Side-chain swaps in a nanobody designed against ClpS

Target, the bacterial Clp protease adaptor protein ClpS: MNSSLANRWTASLTTPVTKQREQGSGPDLLDAYRVVLFNDEEHTFEEVIEQIIKAVRCSRQKAEKHTWEVHTRGRSIVFAGAMLLCLRVSSILEEIALKTEIQTS

Starting nanobody (VHH): EVQLLESGGGEVQPGGSLRLSCAASGFTVSTAWLSWYRQAPGKQREWVSHISSTGWTDYAESVKGRFTISRDNAKNTLYLQMSSLRAEDTAVYYCARIDTRRLAGDAVWGQGTLVTVKP

Predicted starting complex, target first:
Amino acid sequence: MNSSLANRWTASLTTPVTKQREQGSGPDLLDAYRVVLFNDEEHTFEEVIEQIIKAVRCSRQKAEKHTWEVHTRGRSIVFAGAMLLCLRVSSILEEIALKTEIQTS
Amino acid sequence: EVQLLESGGGEVQPGGSLRLSCAASGFTVSTAWLSWYRQAPGKQREWVSHISSTGWTDYAESVKGRFTISRDNAKNTLYLQMSSLRAEDTAVYYCARIDTRRLAGDAVWGQGTLVTVKP
Repeated sequence: MNSSLANRWTASLTTPVTKQREQGSGPDLLDAYRVVLFNDEEHTFEEVIEQIIKAVRCSRQKAEKHTWEVHTRGRSIVFAGAMLLCLRVSSILEEIALKTEIQTS
Repeated sequence: EVQLLESGGGEVQPGGSLRLSCAASGFTVSTAWLSWYRQAPGKQREWVSHISSTGWTDYAESVKGRFTISRDNAKNTLYLQMSSLRAEDTAVYYCARIDTRRLAGDAVWGQGTLVTVKP
């Protein structure tokens, strides 16, 4: 969870963030959910790559891989984590009308 | 005006090597998303390998560790280095330029070059 304009490699995914994410004793919320990005006819590769970087805060290379997966397979899992984080990622992707879905892992 | 011309195919023994070339015109390979596909007799065309505009590469599982995609920007040419060739690698190989102006964009294809791995 580990890893948009001038985005950084190590978004919020690299250190144990017990204070930030581990709020209860239930099942670990870390990878309970995933954000799936779907193909469309309306966006360029570059627009999708930049938005993935913005939403996920991953490397450009990883965003390129996700974009290629969407192009070739119709979908890509671009993020996994707690529901609140997945909602934020999905919301940012949908700012430019990309089609997303949050699924259980 | 965008054209792709493959070459370097031929007959080879199992375990042998070939290097395919794809000469490009009408665009610059250094900024393109480029792929190799192949089509064996009676089968659907399948993806083999890809190189992005920034140099990220990926490969189909069936060819990982045996094939290497690369490009020479000075010659405006894409390559596929094939090694440890097997009978199931026999196919017509195509290079493709991906139209990245749309996420679901199509490709421009070359005419293909035949690779035959003899038993």

The site combined a helical face of the target, including F45, E64, K65, W68 and H71, with a loop running from N39 to T44. The binder's CDR1 and CDR2 lay against the helices, while CDR3 reached along the loop. Numbering is sequential along each chain and follows no antibody scheme. All structures and binding effects here were computed, and none was measured. Each round started from the best design so far, the parent sequence, and every swap was in the binder.

Round 1 tried G105L in CDR3, and the predicted verdict on binding was much worse. The glycine had only grazed target H71, and with leucine there the binder could not be placed reliably. The contacts don't explain so large a loss, though the loop may need glycine's small size or backbone freedom.

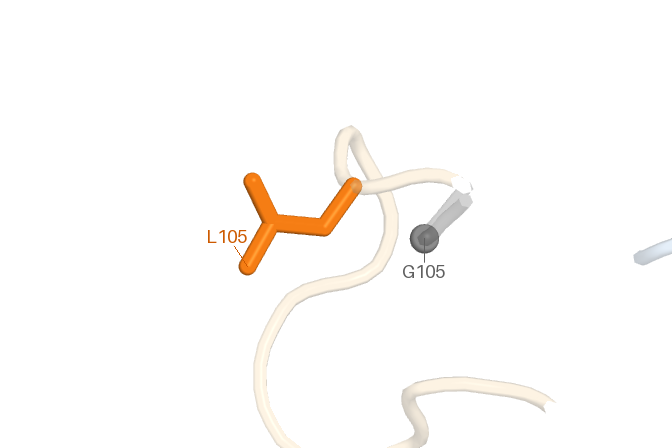
G105L laid onto the earlier pose, with no target residue near enough to draw; close-ups show old side chains in gray, new ones in orange and target residues in blue. Each close-up shows one of several predicted models, with close polar atoms joined by dashes; only those that persist from model to model count as bonds in the text.

In round 2, after W33F/L103H/A104Y, the binder showed a loss in predicted affinity. In CDR1, F33 kept target F45 and E64 but traded W68 for I49. In CDR3, L103 had nestled among target N39, F45, V48 and V70, whereas H103 touched only E42. Y104 leaned on target F45 and H71, and the backbone hydrogen bonds from positions 103 and 104 disappeared. CDR3 seems to have slipped out of place, although no single swap can be blamed.

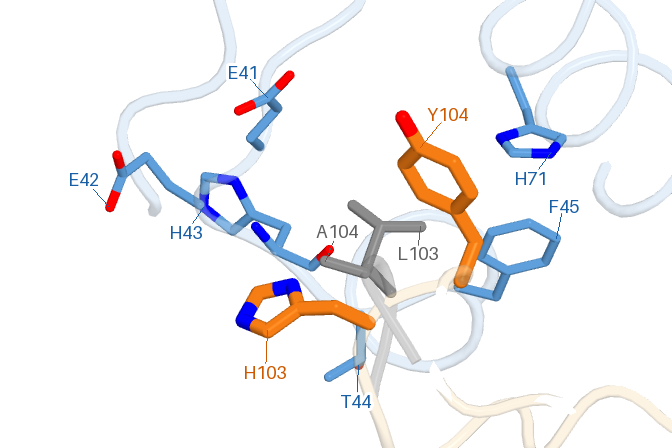
L103H/A104Y with target E41, E42, H43, T44, F45 and H71, the old binder laid onto the new pose.

Round 3, W33S, yielded a binder modelled to grip far less firmly than the parent sequence. The tryptophan had spanned target F45, E64 and W68, and the serine variant had no dependable docking position. A small hydroxyl side chain probably cannot replace a broad ring against these aromatics.

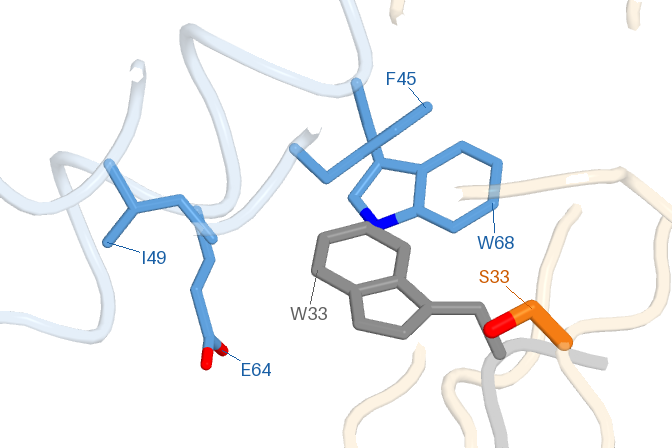
W33S with target F45, I49, E64 and W68.

Round 4's swap, W56F in CDR2, was expected to improve binding. Tryptophan had rested on target Q61, E64 and K65, and phenylalanine rested on R60, Q61 and E64. These polar residues have aliphatic stems that a ring can lie across, and the smaller ring may have fitted them better. W56F was carried forward.

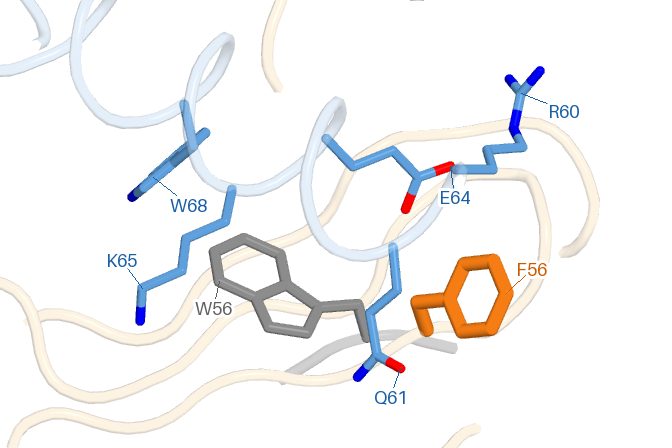
W56F with target R60, Q61, E64, K65 and W68.

Under W33H/F56Y/D99N, in round 5, the modelled interaction was strongly disfavoured. No credible bound arrangement emerged. In the parent sequence, W33 and F56 had both pressed against the target's helices, while D99 in CDR3 made no lasting contact. Round 3 makes the loss of W33 a suspect, but the swaps were not separated.

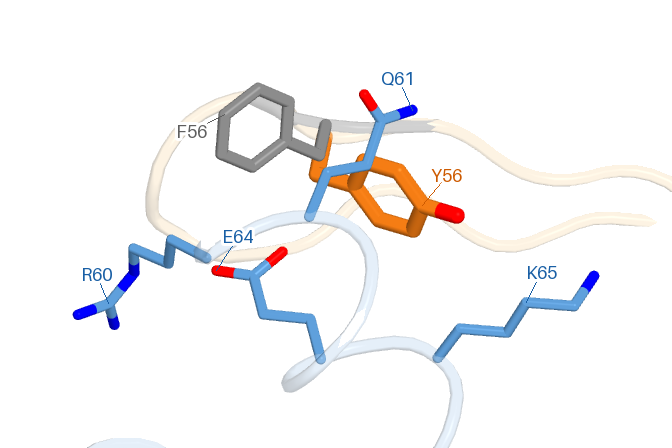
F56Y laid onto the earlier pose, with target R60, Q61, E64 and K65.

For round 6, I98R in CDR3, the computed verdict was a large drop in binding. Isoleucine had touched target F45, W68 and H71. Arginine kept F45 and H71 and even hydrogen-bonded to the latter, but both it and binder S35 lost touch with target W68. The new bond probably could not pay for putting a charge in an aromatic patch.

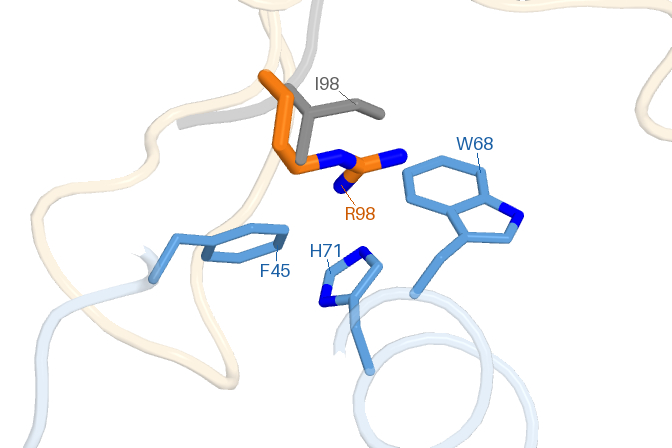
I98R with target F45, W68 and H71.

After L34T in round 7, the binder showed a gain in predicted affinity. Neither residue at this CDR1 position made a lasting target contact, so the contacts offer no explanation. An effect on how neighbouring W33 and S35 were held is one guess. L34T joined the parent sequence.

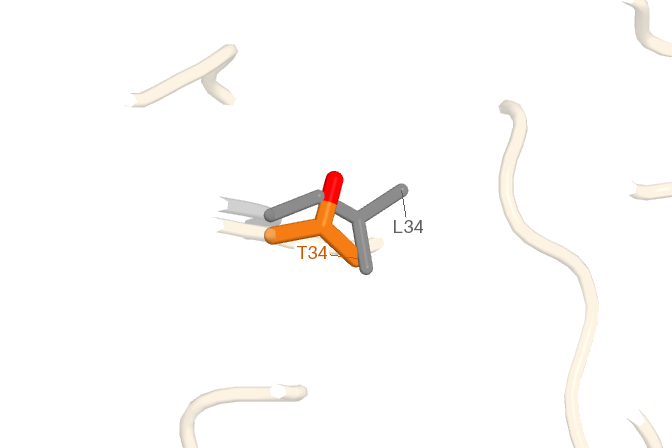
L34T, with no target residue near enough to draw.

Round 8, H50Y in CDR2, gave a binder predicted to grip more firmly. Histidine had both packed against target W68 and hydrogen-bonded to it, and tyrosine kept only the packing. Binder K64 also came near the like-charged target K65. The gain despite both changes suggests that the fit against target W68 mattered more than the hydrogen bond. H50Y was kept.

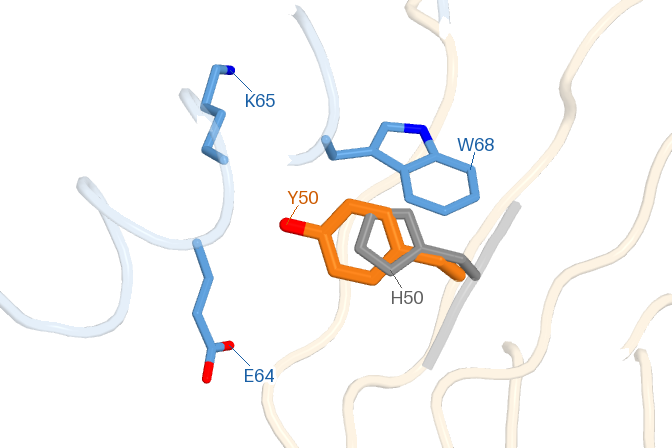
H50Y with target E64, K65 and W68.

Round 9's Y50E/D58T/R102Q was expected to weaken binding greatly. E50 still met target W68, but brought a carboxylate to a largely nonpolar ring. The salt bridges from binder D58 to target K65 and from binder R102 to target E41 gave way to glancing contacts, and binder F56 left target R60. Any of these could have contributed.

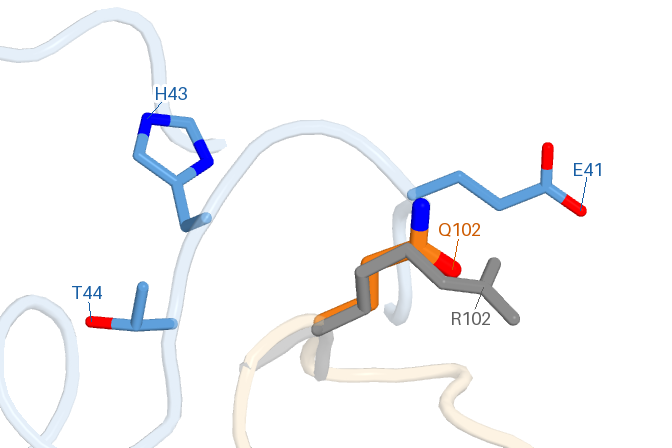
R102Q with target E41, H43 and T44.

Under L103I in round 10, the computed interaction was essentially unaffected. Isoleucine kept target F45, V48 and V70 and the backbone's hydrogen bonds to H43 and H71, while exchanging N39 for D40 and T67. Binder A104 lost its backbone bond to target D40. The pocket apparently accepted another aliphatic side chain of the same size, but the parent sequence kept leucine.

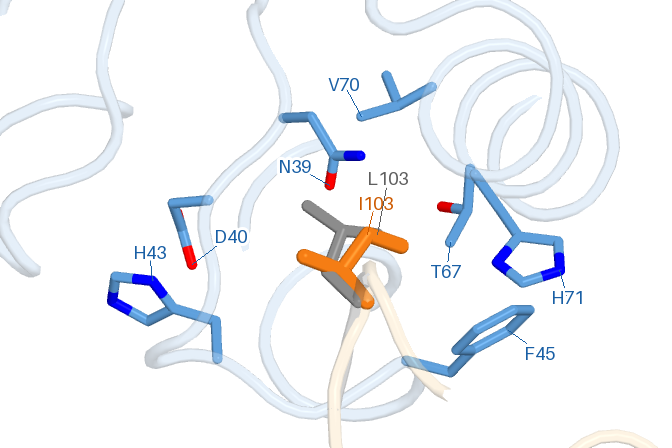
L103I with target N39, D40, H43, F45, T67, V70 and H71.

Computationally, round 11's binder, carrying S52D/R101K/L103V, bound far less favourably than the parent sequence. It could not be positioned with any certainty. S52 in CDR2 had hydrogen-bonded to target E64, so aspartate there may have been repelled. Valine may also have underfilled the leucine's pocket, while R101 had only brushed target H43 and T44. Each swap's share is unknown.

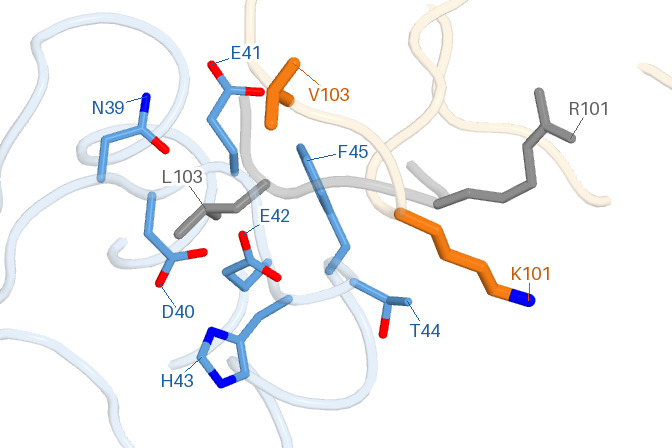
R101K/L103V laid onto the earlier pose, with target N39, D40, E41, E42, H43, T44 and F45.

Round 12 tried L103Y, and the predicted verdict was weaker binding. Tyrosine kept leucine's contacts and reached further, to target F38 and L98, hydrogen-bonding to the F38 backbone. Meanwhile binder R102 lost its salt bridge to target E41. The ring may have crowded the pocket, so that touching more of the target came at the cost of fit.

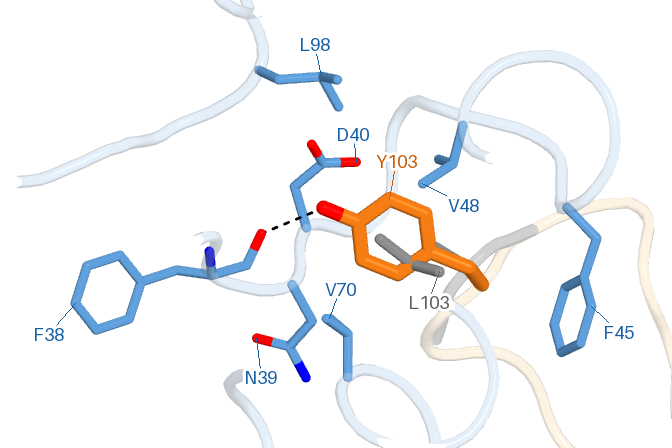
L103Y with target F38, N39, D40, F45, V48, V70 and L98.

After W33N in round 13, the binder showed a large loss in modelled affinity. Asparagine retained target W68 but not F45 or E64. Binder S35 and framework residue W47 both came off target W68, with W47 moving to target T72 and R73. Together with round 3, this suggests that the large ring helped seat the surrounding face of the binder.

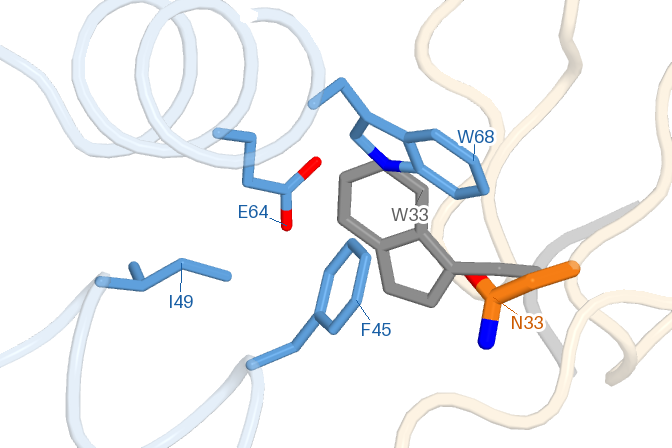
W33N with target F45, I49, E64 and W68.

Round 14, S52N/L103F/A104S, yielded a binder predicted to hold on much less firmly. N52 still hydrogen-bonded to target E64, but binder T54 no longer did, and binder D58 lost its salt bridge to target K65. F103 stayed in the pocket without touching target F45, and S104 added a bond to the target D40 backbone. Extra bulk at 52 or 103 may have disturbed the fit, though neither swap was tested alone.

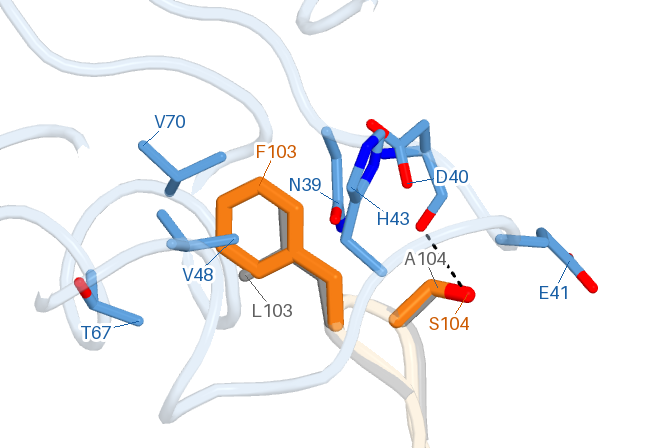
L103F/A104S with target N39, D40, E41, H43, V48, T67 and V70.

Round 15's R102S was expected to leave binding about as it was. The salt bridge to target E41 became a hydrogen bond to that residue's backbone, and binder A104 also settled against it. Either these contacts compensated or the bridge was worth little, as is common for exposed ones. The parent sequence was unchanged.

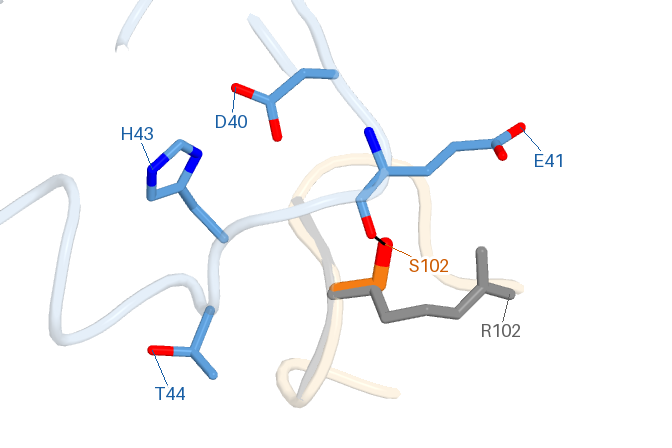
R102S with target D40, E41, H43 and T44.

Under Y50V/S53N/R102S in round 16, the modelled interaction was favoured. V50 still packed against target W68, so that contact did not require a ring. In CDR2, S53 had made no lasting contact, and N53 just skimmed target R60 and E64. S102 again bonded to the target E41 backbone. Binder F56 shifted from target R60 to K65, and binder L103 and A104 gained packing on target D40 and E41, respectively. Since R102S alone was neutral, the gain probably involved the other swaps or the combination. All three were carried forward.

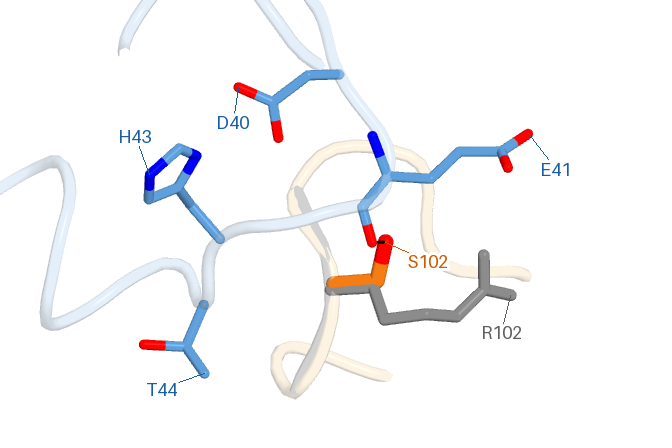
R102S with target D40, E41, H43 and T44.

Computationally, round 17's binder, carrying S35D in CDR1, bound less favourably than the parent sequence. Aspartate lay against target W68 as serine had, while binder I98 gained target F45 and binder L103 lost target D40. The likely cost was stripping water from a charge beside the tryptophan ring.

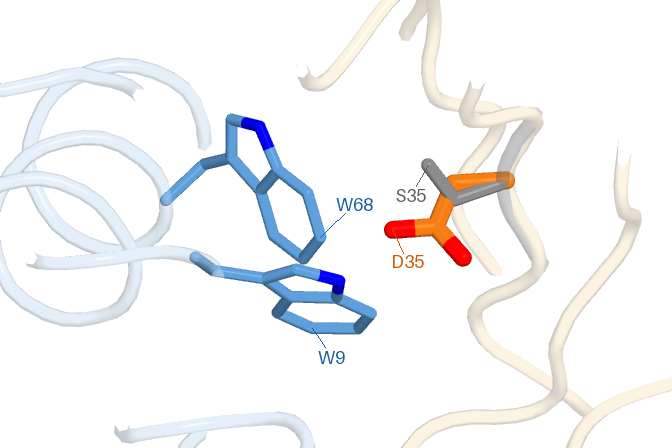
S35D with target W9 and W68, the old binder laid onto the new pose.

The best design overall came from round 16. It carried L34T/H50V/S53N/W56F/R102S relative to the start and was predicted to bind far better.

Final nanobody: EVQLLESGGGEVQPGGSLRLSCAASGFTVSTAWTSWYRQAPGKQREWVSVISNTGFTDYAESVKGRFTISRDNAKNTLYLQMSSLRAEDTAVYYCARIDTRSLAGDAVWGQGTLVTVKP

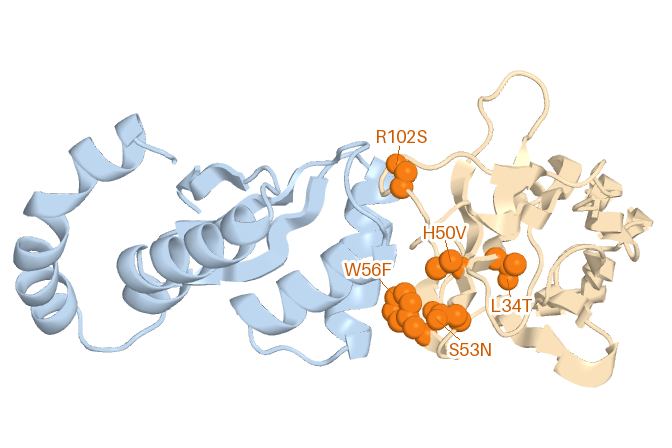
The whole final complex, with the target in pale blue, the binder in pale orange and side chains that differ from the start as orange spheres.

Against this target, the predictions favoured uncharged cover over its F45, W68 and H71. On the binder, that meant tryptophan at 33, isoleucine at 98, serine at 35 and valine or tyrosine at 50, with W47 alongside. Next to this patch they favoured binder F56 lying across target Q61, E64 and K65, and the best design retained S52 and T54 bonding to target E64 and D58 pairing with target K65. Threonine was preferred to leucine at binder position 34 without any lasting target contact.

In CDR3, the predictions favoured leucine or isoleucine at 103 in the pocket formed by target F45, V48 and V70, backbone hydrogen bonds along the target's loop, and glycine at 105. Position 102 accepted arginine or serine. The things to avoid were shrinking binder W33, placing a charge against target W68, putting a ring at 103 and adding bulk at 105, even where such a swap brought a new hydrogen bond.